# A nanobody against thymidylate synthase, change by change

The surface this nanobody covered on thymidylate synthase from Bacillales was a stretch of β-strands with a loop alongside. It mixed small hydrophobic side chains, aromatic rings and acidic groups.

Target sequence: MNIVFVLTSTGQELLEMESLDVAGLLAAVKGENVTFPFGSYKYDFHTLDHYLENEVYRQELVIYLKEE

Starting nanobody: QVQLVESGGGVVQTGDSLMLSCTVSGHTSDINVMGWFRQTPRKQREFVAAINTDGGVTIYGNSVKGRFTVSRDNAKNMVYLRMNSLKPEDTAVYFCAVKLNIRGLWRRSEYWNYWGQGTQVTVSS

Computed backbone of the complex, before any changes:
Amino acid sequence: MNIVFVLTSTGQELLEMESLDVAGLLAAVKGENVTFPFGSYKYDFHTLDHYLENEVYRQELVIYLKEE
Amino acid sequence: QVQLVESGGGVVQTGDSLMLSCTVSGHTSDINVMGWFRQTPRKQREFVAAINTDGGVTIYGNSVKGRFTVSRDNAKNMVYLRMNSLKPEDTAVYFCAVKLNIRGLWRRSEYWNYWGQGTQVTVSS
């Protein structure tokens, strides 16, 4: 599944990746911090978003993060 | 209710510059993001550029990065798209749009709430 990390305060996309273990990823991000080389963040909430690509529904998981 | 009116479209040559304007009126207090999409026949809308209400964050589609600039005038409730180094591939109907909610990626047209009628931009080779 396509995963996009977004800063809640601005809507800025921080990182886009693919995950084969969405449940494991969600458990991990709800830990203490979500850390990248460019910064450390806290989990805020997530959404399962659907969008159309050539009239076919696609999914993405959007993980919203806030600054520490 | 929000109304959007685009202007500034036209026919230009490869390499030219053009500026589109969008006037946003009605109930504007809940607008989170303003931006631009474009569409060619037989294709779905392509994200072009967007800017949040305070102007601190801009996002561009990969095909227009470095050539296009989105900006806004809060006092006039306007959003602009400056298009430089235009190519034939930029030929499309350009739509102004607004987004009321923080949820949904800016590049996903399905999460934008109000749309203009569109303005044609044609770039001759």

Residues are numbered sequentially along each chain, not by an antibody scheme. All structures and binding effects here were computed rather than measured, and may be mistaken.

At the start, the binder's CDR3 supplied most of the contacts, running across the strands. Val57 of CDR2 lay against target Thr10 in the loop, and framework Gln44 hydrogen-bonded to the backbone of target Leu52 and Asn54. Each variant was built from, and compared with, the best design so far, called the incumbent. Changes always refer to binder residues.

## Asn52Ser/Ile102Tyr/Leu105Phe

For Asn52Ser/Ile102Tyr/Leu105Phe, predicted binding to the target was much lower. In the incumbent, Asn52 of CDR2 and Ile102 of CDR3 only grazed the target, while Leu105 of CDR3 nestled among target Val4, Glu13, Glu60 and Val62. The variant could not be placed reliably. An aromatic ring may have crowded the leucine's site, but the changes could not be judged separately.

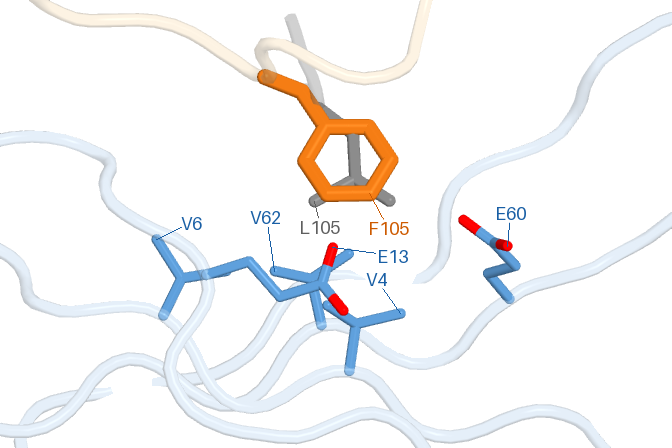
Leu105Phe near target Val4, Glu13, Glu60 and Val62, with the old side chain gray, the new one orange and target residues blue. Dashes in these pictures mark polar contacts in a single prediction; the text follows the consensus of the predictions, so the two can differ.

## Leu105Ile

Owing to Leu105Ile, the modelled complex weakened. Isoleucine kept the contacts with target Val4 and Val62 but lost those with Glu13 and Glu60. It is as large and hydrophobic as leucine but branches nearer the backbone, so shape probably mattered here.

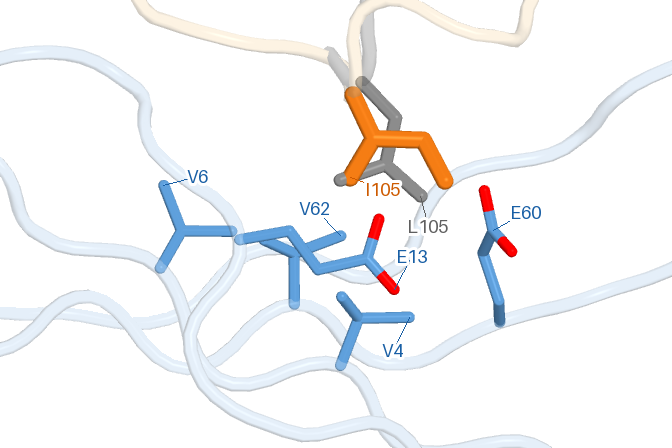
Leu105Ile with target Val4, Glu13, Glu60 and Val62.

## Tyr111Asp

Modelling suggested that, upon Tyr111Asp, the binder lost much of its affinity. Tyr111 in CDR3 had rested against target Asp49 and hydrogen-bonded to the backbone of His50. No dependable complex emerged with aspartate, which plausibly both removed that surface contact and repelled Asp49.

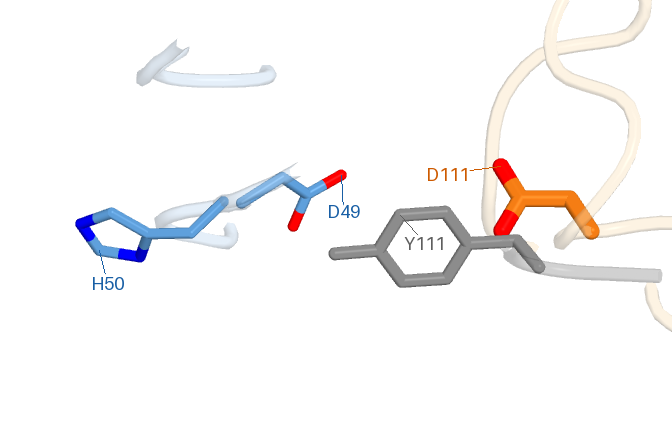
Tyr111Asp beside target Asp49 and His50.

## Arg103Gly

With Arg103Gly, binding was predicted to be lower. This CDR3 arginine had leaned on target Phe45, whereas glycine only brushed Tyr64. Removing the side chain presumably uncovered the ring and may also have loosened the loop.

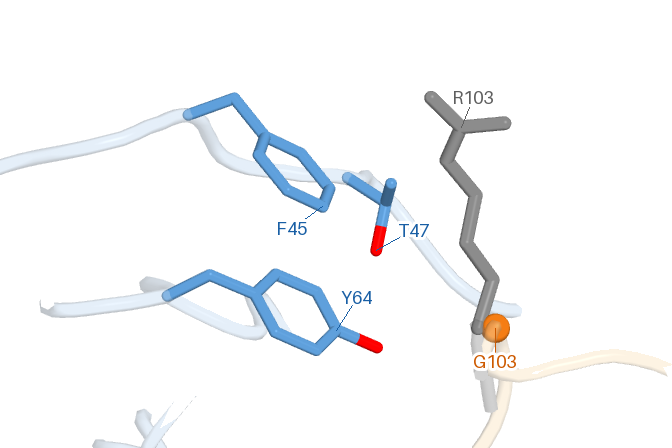
Arg103Gly near target Phe45, Thr47 and Tyr64.

## Ile102Met/Arg103Met/Arg107Lys

Ile102Met/Arg103Met/Arg107Lys weakened the computed complex. Met102 remained marginal, and Met103 still covered target Phe45 while also reaching Thr47. Lys107 in CDR3 kept the arginine's salt bridges to target Glu13 and Glu16. With so much preserved, the contacts did not explain the loss.

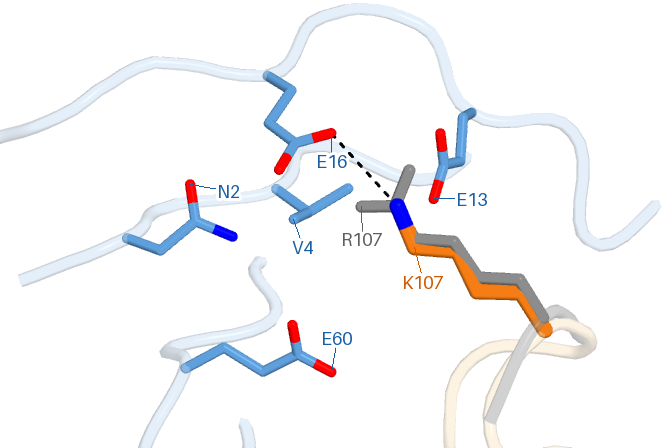
Arg107Lys with target Glu13, Glu16 and Glu60.

## Arg103Met/Leu105His/Arg107Lys

Upon Arg103Met/Leu105His/Arg107Lys, the binder's predicted affinity fell sharply. Met103 lay against target Phe45 and Tyr64, Lys107 held the salt bridges, and binder Ile102 settled onto target Thr10 and Gly11. His105 touched target Val4 and hydrogen-bonded to Glu13, but gave up Glu60 and Val62. That lost packing was a likely contributor, though other changes accompanied it.

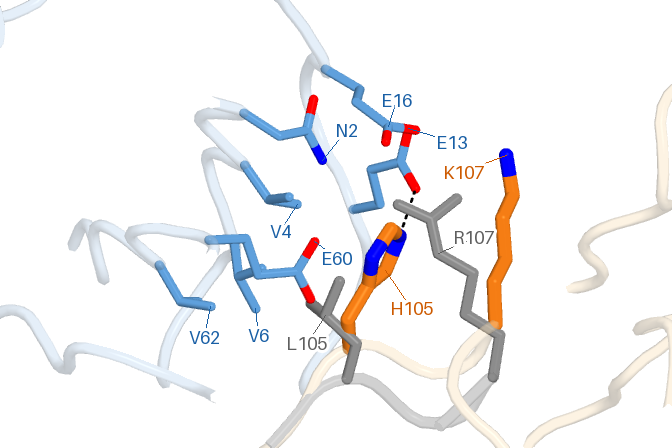
Leu105His and Arg107Lys among target Val4, Glu13, Glu16, Glu60 and Val62.

## Leu105His

For Leu105His alone, computed binding was far lower. The leucine's fit against the target's valines and glutamates gave way to no credible arrangement. This change was thus enough by itself for a large loss, probably because a flat, polar ring suited the valines poorly.

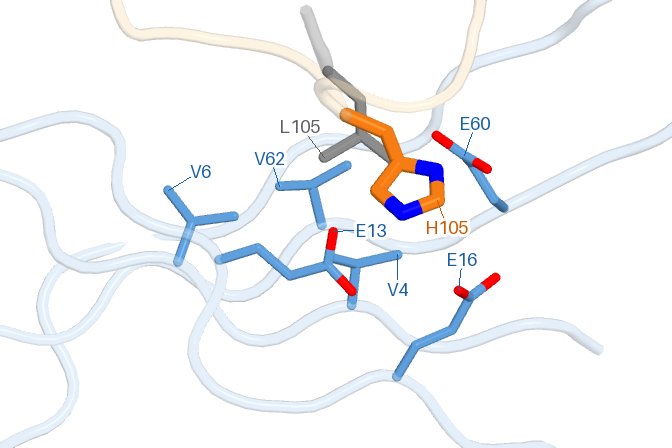
Leu105His near target Val4, Glu13, Glu60 and Val62.

## Leu105His/Glu110Arg/Tyr111Asp

Owing to Leu105His/Glu110Arg/Tyr111Asp, the predicted complex weakened greatly. Glu110 in CDR3 had lain along target Tyr51 and hydrogen-bonded to the backbone of Leu52, but the variant's position was uncertain. Since His105 and Asp111 had each been damaging alone, the effect of Arg110 remained unknown.

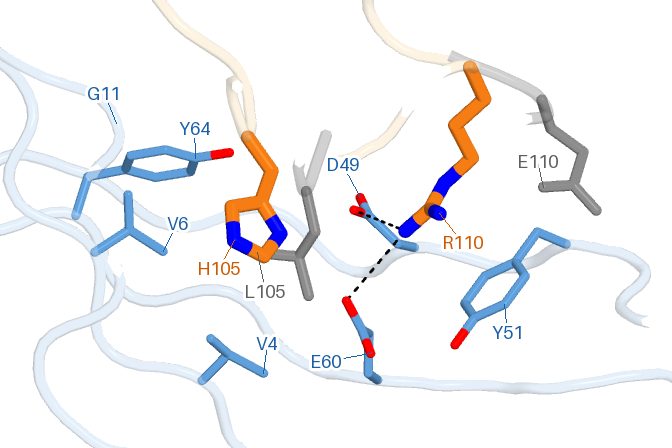
Leu105His and Glu110Arg with target Val4, Tyr51, Glu60 and Val62.

## Tyr111Lys

Modelling suggested that, upon Tyr111Lys, the binder roughly retained its affinity. Lysine lost the hydrogen bond to target His50 but stayed against Asp49 and formed a salt bridge with it. Binder Asn52 also gained a hydrogen bond to the backbone of target Thr10. These gains apparently balanced the loss, and the contrast with aspartate suggested that charge mattered. The starting design remained the incumbent.

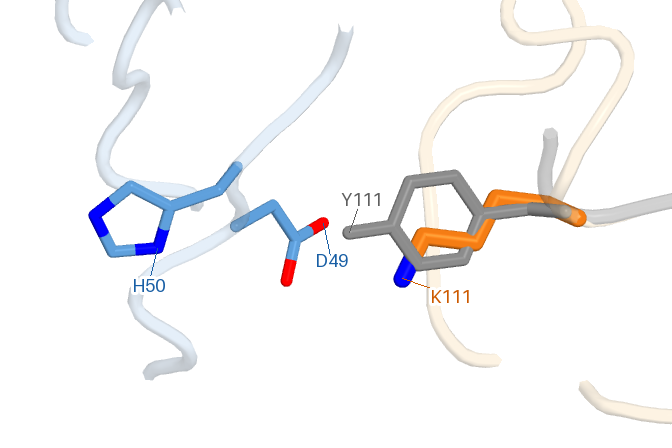
Tyr111Lys beside target Asp49 and His50.

## Leu105Ser

For Leu105Ser, expected binding was much lower, and the model settled on no trustworthy complex. Serine is small and polar, so it probably left bare the patch around target Val4 and Val62 that leucine had covered.

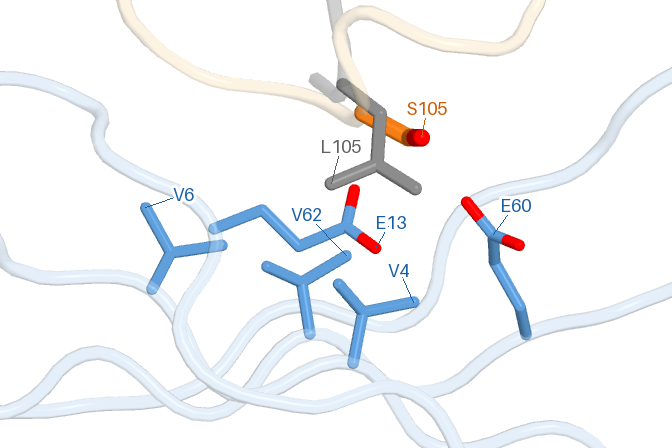
Leu105Ser near target Val4, Glu13, Glu60 and Val62.

## Gly104Ala

Gly104Ala greatly weakened the modelled complex. The backbone of this CDR3 glycine had hydrogen-bonded to target Tyr64, and with alanine the binder could not be positioned with any certainty. There may have been no room for a methyl group, or the loop may have needed backbone angles that favor glycine.

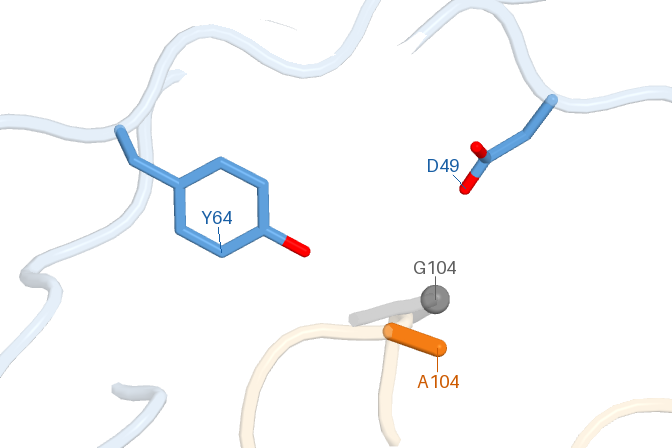
Gly104Ala with target Asp49 and Tyr64.

## Val57Ser/Gly104Ser/Tyr111Leu

Upon Val57Ser/Gly104Ser/Tyr111Leu, the binder was predicted to lose much of its affinity. The original residues had met target Thr10, Tyr64, Asp49 and His50, but the variant gave no reliable structure to compare. Given the alanine result, replacing Gly104 was a reasonable suspect, without clearing the other changes.

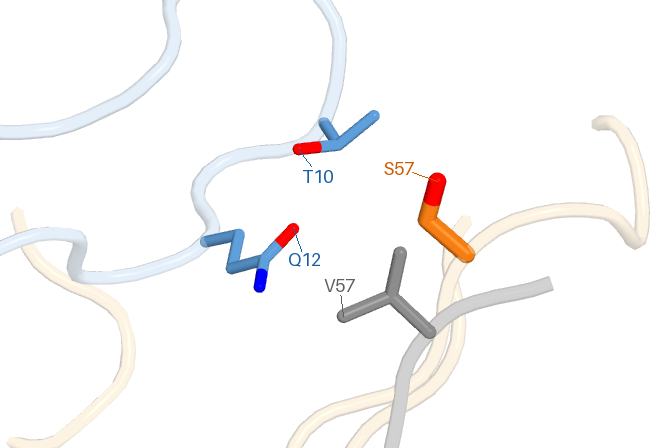
Val57Ser near target Thr10 and Gln12.

## Arg103Val/Gly104Ser/Arg108Met

For Arg103Val/Gly104Ser/Arg108Met, modelled binding was far lower, with no convincing placement. Arg108 in CDR3 had lain against target Tyr51 and formed a salt bridge with Glu60, which neutral methionine cannot make. The variant also shortened the side chain over target Phe45 and again replaced the glycine, so several causes were possible.

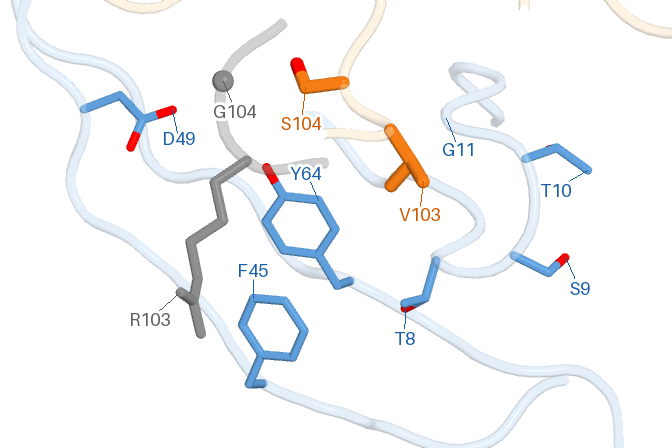
Arg103Val and Gly104Ser, laid onto the incumbent's pose, near target Phe45, Asp49 and Tyr64.

## Val57Tyr/Trp106Phe/Tyr111Phe

Owing to Val57Tyr/Trp106Phe/Tyr111Phe, the predicted complex strengthened, and this variant became the incumbent. Where valine had touched target Thr10, Tyr57 extended over Gly11 and Gln12. Phe106 in CDR3 rested on target Gly11 as tryptophan had, and Phe111 stayed against Asp49 without the hydrogen bond to His50. Broader coverage of the target loop might explain the gain, but no change was isolated.

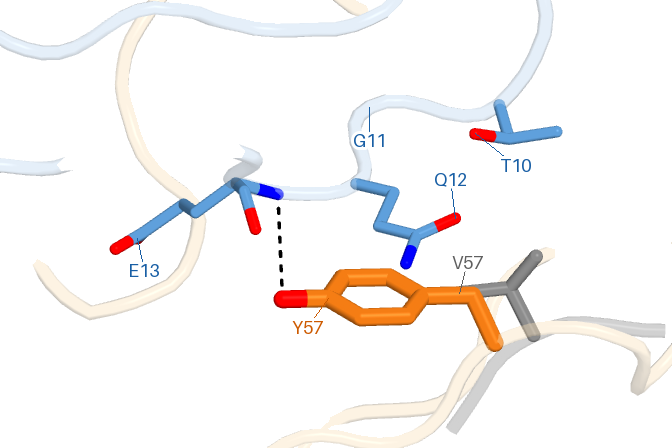
Val57Tyr along target Thr10, Gly11, Gln12 and Glu13.

## Tyr57His/Arg108Leu/Phe111Ile

Modelling suggested that, upon Tyr57His/Arg108Leu/Phe111Ile, the binder lost a great deal of affinity, and its position became unclear. In the new incumbent, Arg108 both touched and hydrogen-bonded to target Tyr51 and paired with Glu60. Leucine could offer neither polar interaction. The ring contacts of Tyr57 with the target loop and of Phe111 with target Asp49 may have suffered too.

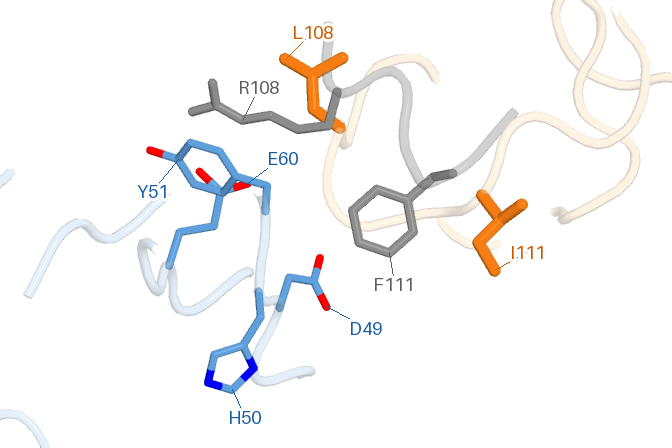
Arg108Leu and Phe111Ile, laid onto the incumbent's pose, with target Asp49, His50, Tyr51 and Glu60.

## Arg103Ser/Leu105Ile/Arg108Ala

With Arg103Ser/Leu105Ile/Arg108Ala, computed binding was much lower, and no dependable arrangement was found. Short side chains replaced the arginines that had reached target Phe45, Tyr51 and Glu60, while Ile105 had already been unfavorable alone. Several losses probably added together.

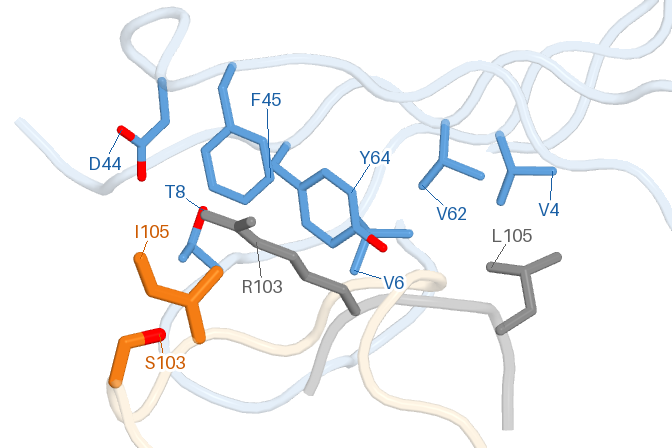
Leu105Ile and Arg103Ser, laid onto the incumbent's pose, near target Val4, Phe45, Val62 and Tyr64.

## Asn32Arg

Asn32Arg strengthened the modelled complex and was carried forward. Asn32 in CDR1 had made no consistent contact, and the longer arginine only just reached target Ser9. So light a touch hardly explained the gain, although added positive charge might have suited this acidic target.

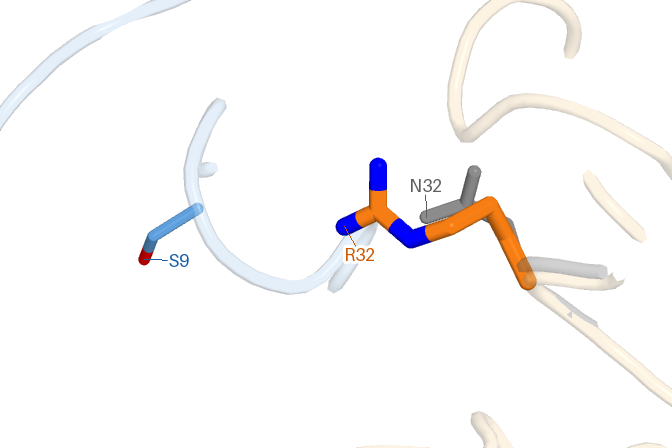
Asn32Arg near target Ser9.

## Gly55Ser/Ile102Leu

Upon Gly55Ser/Ile102Leu, the binder gained predicted affinity, and both changes were kept. Ser55 in CDR2 skimmed target Thr10, where glycine had made no lasting contact. Leu102 sat against Thr10, as isoleucine did in the incumbent, and binder Ile59 newly met target Glu13. The pair may have seated CDR2 more closely, but neither change could be credited alone.

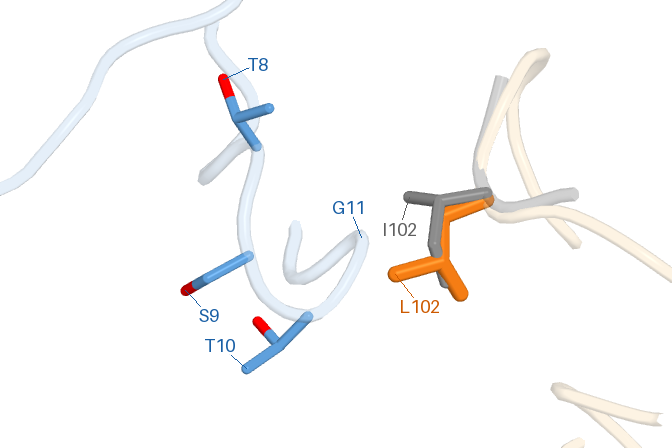
Ile102Leu beside target Thr8, Ser9, Thr10 and Gly11.

## The resulting design

The best design overall carried Asn32Arg/Gly55Ser/Val57Tyr/Ile102Leu/Trp106Phe/Tyr111Phe. It was predicted to bind far better than the start, with a confidently modelled interface.

Final nanobody: QVQLVESGGGVVQTGDSLMLSCTVSGHTSDIRVMGWFRQTPRKQREFVAAINTDSGYTIYGNSVKGRFTVSRDNAKNMVYLRMNSLKPEDTAVYFCAVKLNLRGLFRRSEFWNYWGQGTQVTVSS

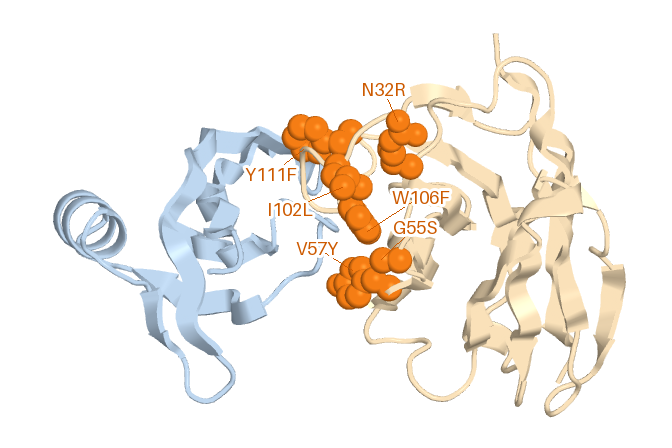
The whole final complex, with the target pale blue, the binder pale orange and side chains that differ from the start as orange spheres.

## What this target wants from a binder

The predictions favored a CDR3 core with leucine at 105, fitted among target Val4, Val62, Glu13 and Glu60, and glycine at 104, bonded through its backbone to target Tyr64. Position 103 did best with arginine lying over target Phe45.

Around that core, the favored designs kept Arg107 paired with target Glu13 and Glu16, Arg108 against Tyr51 and Glu60, and Glu110 against Tyr51 and the Leu52 backbone. These positions were only changed in combinations, so their individual importance was less certain. Beside target Asp49, position 111 accommodated tyrosine, phenylalanine or lysine.

The predicted gains came with changes mostly around the target loop from Ser9 to Glu13: aromatic rings at 57 and 106, leucine at 102, serine at 55 and arginine at 32, of which only the last was tested alone. In the final model, binder Asn52 and Tyr57 also hydrogen-bonded to that loop's backbone.

The predictions argued against polar or β-branched residues at 105, a side chain at 104, stripping the side chain from 103, and a negative charge at 111.